How can a small helical protein grip a surface where oily side chains lie beside charged and polar ones? Covering the oily groups releases ordered water, but covering a charge is costly unless the binder offers it a partner. That is the problem posed by this site on a PTS EIIB type-4 domain-containing protein from Bacillota.

Target sequence: MSIVLARIDDRLIHGQVMTSWLNYTGANRIIIIDDETANDTFLKMIVTSVAPANIKTEVFGTNDGVDAIKQLTEADKVIILAKSPEVYVALTNQGISLEKINIGGMGAKEGRTKFYKNISASSAEKESLKKLVDAGAAVTIQIIAEDKAIDVAKLLT

Starting minibinder, 67 residues: MEGYSDKEQLEFVFAELEETLKPHPKLRKRAERYWNKNFGDPPNYKDALFMGRIFLKFVKEYIKRNQ

Every structure here is predicted, and every verdict on binding is computed from the modelled interface rather than measured. Each variant is made from the best design so far and compared with it. Mutations are always in the binder.

## Arginine to lysine

What happens when R30K exchanges one positive side chain for another in helix 2? Predicted affinity is lower. Neither this variant nor the start can be placed reliably on the target, so no contact explains the drop.

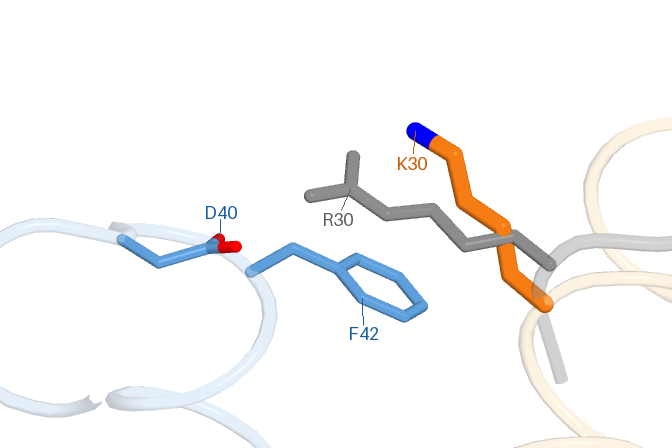
R30K, with the old side chain in gray, the new one in orange and target residues Asp40 and Phe42 in blue. The close-ups each come from a single predicted structure, whose polar contacts are dashed; the discussion ignores those that don't recur across predictions.

## Adding a hydroxyl

Does F50Y, which adds a hydroxyl to a ring in helix 3, make a difference? Predicted affinity is essentially unchanged. The binder's position is uncertain with either ring, and it keeps Phe50.

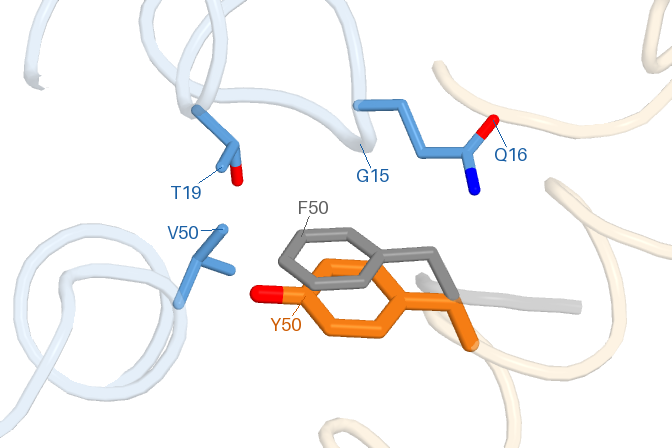
F50Y with target residues Gly15, Gln16, Thr19 and Val50.

## Glutamine at position 30

What if R30Q removes the charge but leaves a polar side chain? The variant has lower predicted affinity. Without a dependable model of either complex, the loss cannot be traced to a target residue.

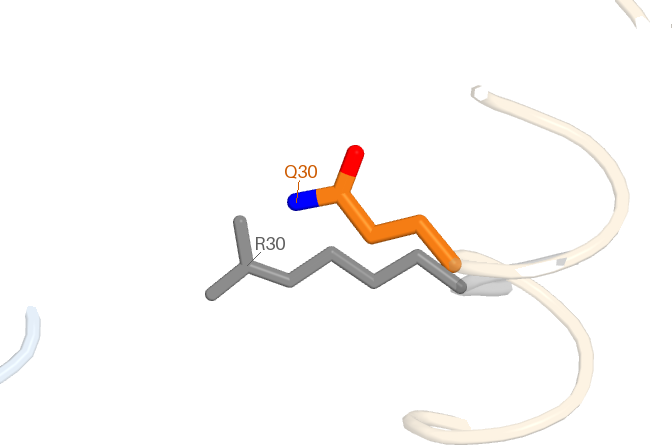
R30Q, with the old binder overlaid on the new pose and no target residue near enough to draw.

## A shorter amide

How does asparagine fare, in R30N? It also lowers predicted affinity. The docking remains unresolved, so we can say only that the starting design ranks higher with arginine than with lysine or either amide.

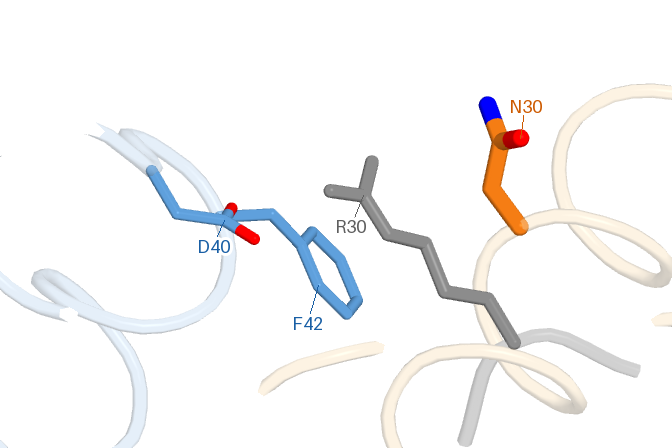
R30N with target residues Asp40 and Phe42.

## The loop and helix 3

What comes of pairing D41P, in the loop before helix 3, with K46R, in that helix? Together they give lower predicted affinity. Proline restricts the backbone and arginine spreads its charge more broadly than lysine, but there are no trustworthy contacts to inspect, and neither mutation can be blamed alone.

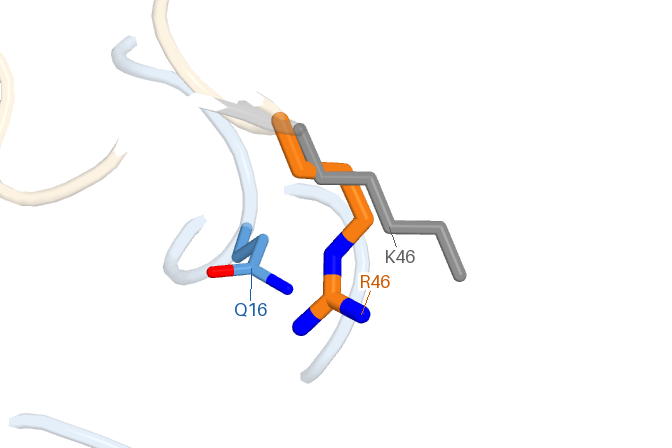
K46R with target Gln16, the old binder overlaid on the new pose.

## Removing a hydroxyl

Does it matter if Y34F takes the hydroxyl off a tyrosine in helix 2? It does: predicted affinity is lower. The hydroxyl may serve the fold or the interface, but the uncertain placement cannot tell us which. The start remains the best design so far.

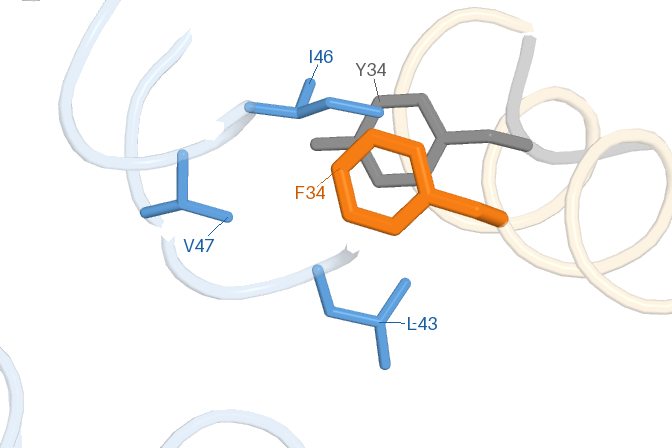
Y34F with target residues Leu43, Ile46 and Val47.

## An acid in the loop

What does P42E do, replacing a loop proline with glutamate? Predicted affinity is higher, and the mutation is carried forward. The binder now has a credible position on the target, although its Glu42 makes no consistent contact there. A freer backbone or attraction toward the target's Arg11 could contribute, but both are inferences.

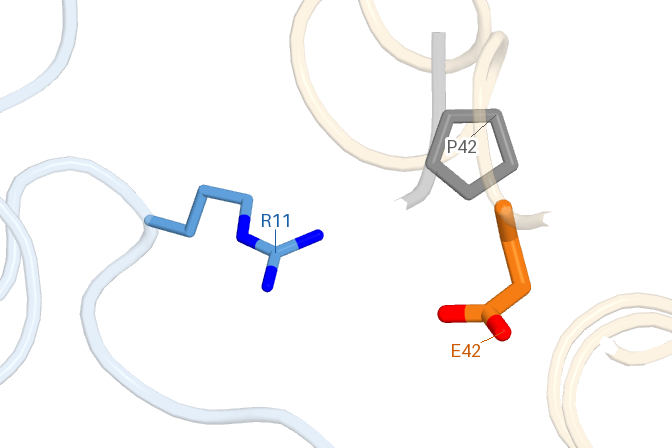
P42E with target Arg11.

## A pair in helix 3

Suppose D47E lengthens an acid while F55L trades a ring for a branched chain: which way does the design move? Predicted affinity is far higher, and both mutations stay.

The binder's Asp47 has no stable partner, whereas Glu47 lies against target Gly15 and hydrogen bonds to the backbone of Gly15 and Gln16. The extra methylene plausibly brings the carboxylate within reach of that loop. At binder position 55, phenylalanine touches target Ile46, but leucine has no lasting contact in this variant.

Elsewhere, binder Lys37 gains a salt bridge to target Glu36, and binder Phe39 meets target Arg11. The binder's Tyr34 and Ile54 lose touch with target Leu43 and Ser49, respectively. Because the mutations arrive together, neither can claim the credit alone.

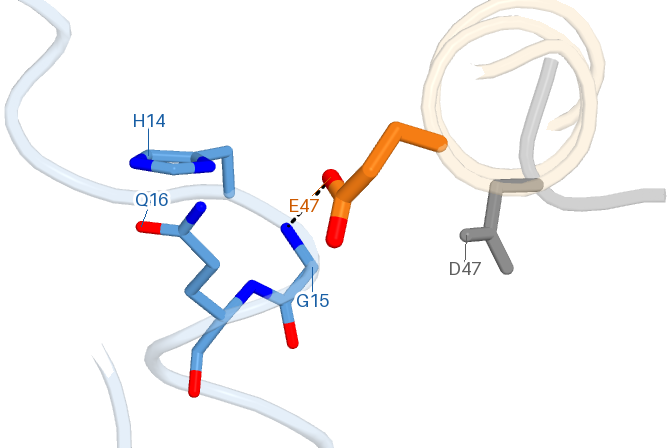
D47E with target residues His14, Gly15 and Gln16.

## Lysine in a new setting

How does R30K behave in this design? Predicted affinity holds about level. Arginine and lysine both rest against target Phe42, which suggests that either hydrocarbon stem suits the ring. Binder Asn38 loses a backbone hydrogen bond with target Arg11, at little apparent cost. Arginine stays.

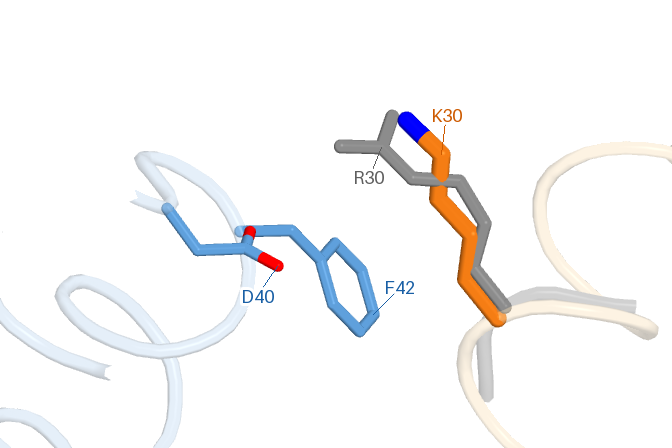
R30K with target residues Asp40 and Phe42.

## A leucine and a charge reversal

What follows when Y34L in helix 2 is combined with E42R in the loop? Predicted affinity is far lower, and the binder no longer docks convincingly. In the best design so far, binder Tyr34 touches target Ile46, and binder Glu42 forms a salt bridge with target Arg11. An arginine facing Arg11 would be expected to repel it, and leucine may cover less surface than tyrosine, but this variant cannot separate those effects.

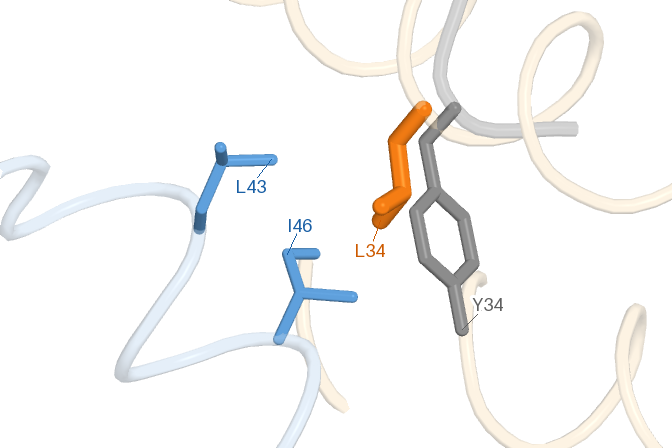
Y34L with target residues Leu43 and Ile46.

## Valine at position 58

What is the effect of F58V, which shrinks a hydrophobic side chain in helix 3? It brings much higher predicted affinity, making this the best design so far.

Valine touches the same target residues as phenylalanine: Phe42, Met45 and Ile46. The differences lie around it, where the binder's Ala31, Tyr34 and Phe50 now reach target Phe42, Leu43 and Val50, respectively. The salt bridge from binder Lys37 to target Glu36 disappears. A reasonable reading is that the bulky ring props the proteins apart, while valine lets both binder helices settle against the hydrophobic patch.

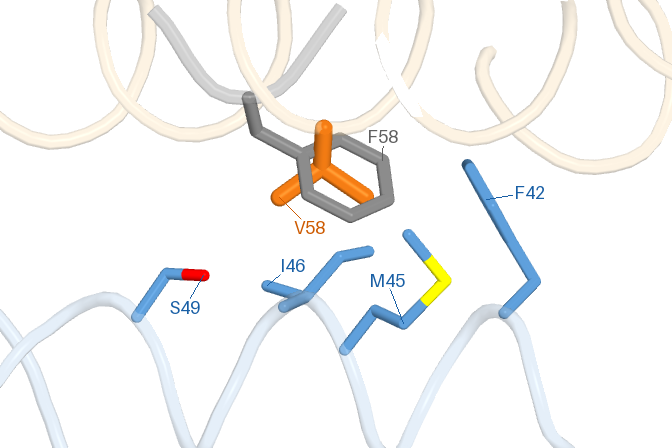
F58V with target residues Phe42, Met45, Ile46 and Ser49.

## Lysine with valine in place

With Val58 in the binder, what does R30K do? There is no appreciable change in predicted affinity. Arginine now forms a salt bridge with target Asp40 while leaning on target Phe42, and lysine does both too, which may explain the tie. The binder keeps Arg30.

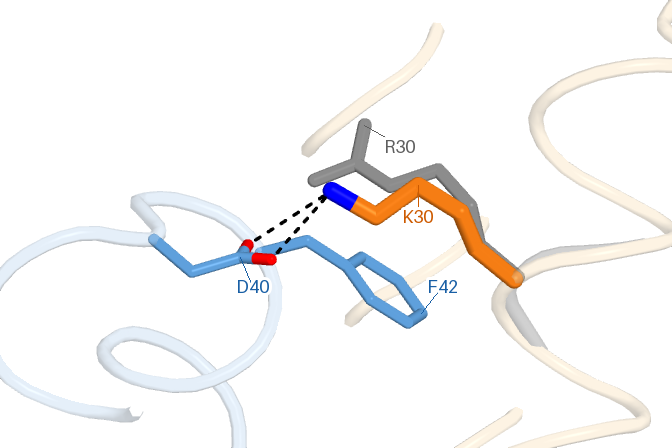
R30K with target residues Asp40 and Phe42.

## Reversing the charge at position 47

How does helix 3 take E47K, an acid turned into a base? Predicted affinity comes out lower. In the best design so far, Glu47 only grazes target His14, Gly15 and Gln16. Lysine finds no steady partner, and binder Phe39 loses contact with target His14. Backbone NH groups can attract a carboxylate, so this target loop may prefer an acid nearby even when direct contact is light.

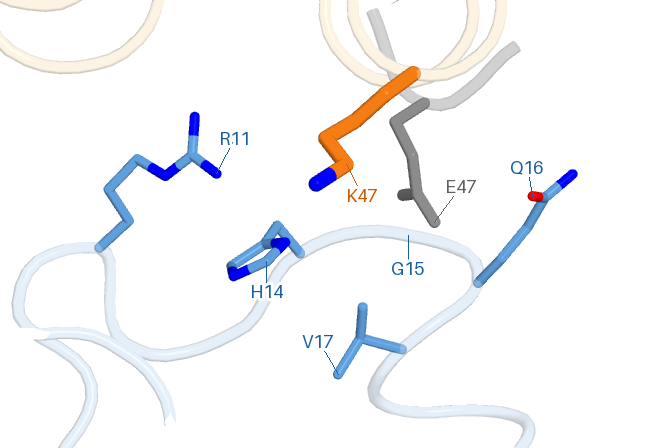
E47K with target residues Arg11, His14, Gly15, Gln16 and Val17.

## Asparagine revisited

What happens to the present design under R30N? Its predicted affinity stays about the same, and the mutation is not kept. Asparagine gives up arginine's salt bridge to target Asp40 but still touches target Phe42. The bridge therefore seems dispensable here, although the same mutation lowers predicted affinity in the starting design. A mutation's effect depends on its surroundings.

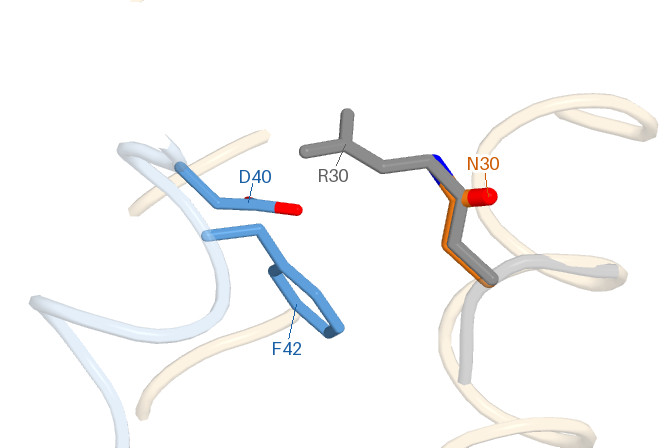
R30N with target residues Asp40 and Phe42.

## Methionine at position 54

Does shape matter when I54M swaps a branched hydrophobic side chain in helix 3 for a longer, flexible one? Apparently so, since predicted affinity is lower. Isoleucine sits against target Ser49 and Val50, while methionine retains only Ser49. Losing the nonpolar contact with Val50 is a likely cause, and isoleucine stays.

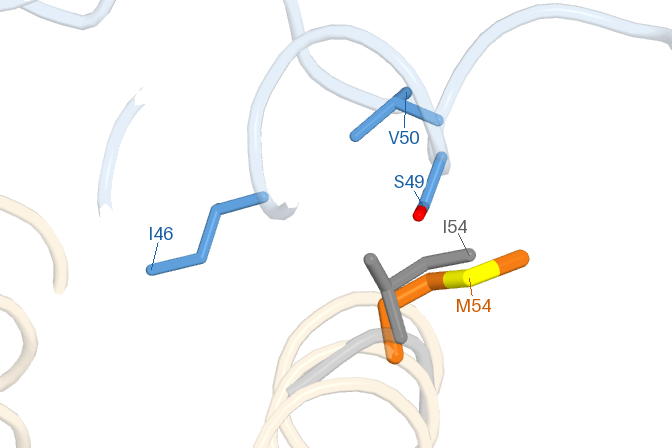
I54M with target residues Ile46, Ser49 and Val50.

## A pair in helix 2

What do R30H and Y34E do together, about a helical turn apart? The pair lowers predicted affinity and is set aside. Histidine keeps the contact with target Phe42 and replaces the salt bridge to target Asp40 with a hydrogen bond. Glutamate keeps tyrosine's contact with target Leu43 but loses Ile46. Binder Lys37 regains its salt bridge to target Glu36.

Since position 30 tolerates lysine and asparagine in this design, suspicion falls on the acid placed against a hydrophobic surface, but neither mutation is tested alone.

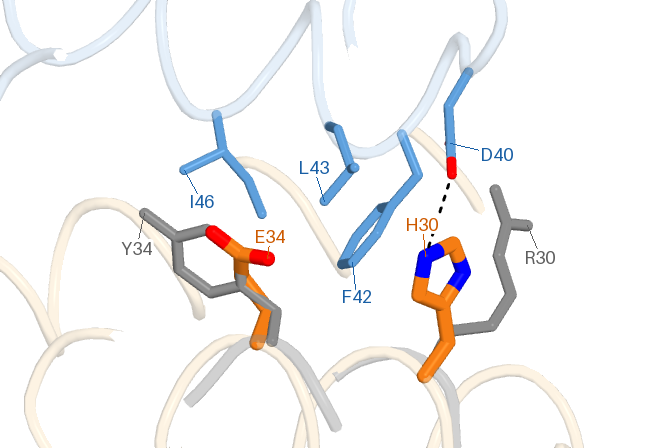
R30H and Y34E with target residues Asp40, Phe42, Leu43 and Ile46.

## What the target asks of a binder

The best design overall carries P42E, D47E, F55L and F58V, and its predicted affinity is far higher than that of the start.

Final sequence: MEGYSDKEQLEFVFAELEETLKPHPKLRKRAERYWNKNFGDEPNYKEALFMGRILLKVVKEYIKRNQ

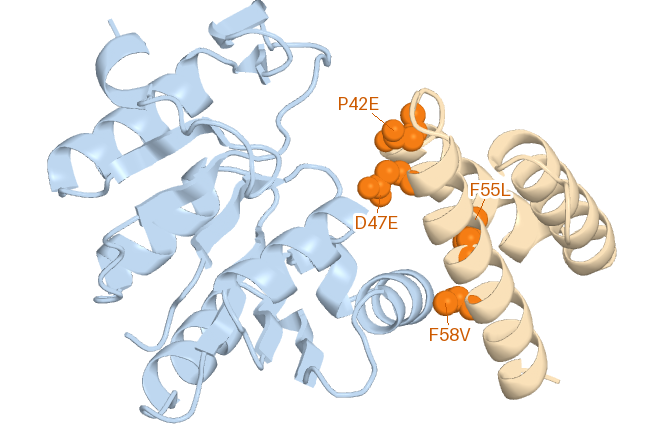
The whole final complex, with the target in pale blue, the binder in pale orange and side chains that differ from the start as orange spheres.

So what do the predictions favor? First comes a well-fitted hydrophobic face against the target helix bearing Phe42, Leu43, Met45, Ile46 and Val50. In the confidently modelled final interface, the binder's Leu27, Arg30, Ala31, Val58, Val59 and Tyr62 surround target Phe42. Its Tyr34 and Leu55 meet target Ile46, its Phe50, Met51 and Ile54 cover target Val50, and its Glu61 and Arg65 lie against target Met45. Among the residues tried, the predictions prefer a compact valine at binder position 58, a branched isoleucine at 54 and tyrosine at 34.

Second comes a match for the target loop around Arg11 and His14. The binder's Asn38 hydrogen bonds with Arg11, its Phe39 touches both residues, and its Glu42 pairs with the charge of Arg11. Glutamate is also favored over lysine at binder position 47. Position 30 is more forgiving once the rest fits, accepting arginine, lysine or asparagine.

The predictions argue against a bulky ring at binder position 58, methionine at 54 and a positive charge at 47. Less certainly, because those mutations come in pairs, they also disfavor arginine at 42 and leucine or glutamate at 34.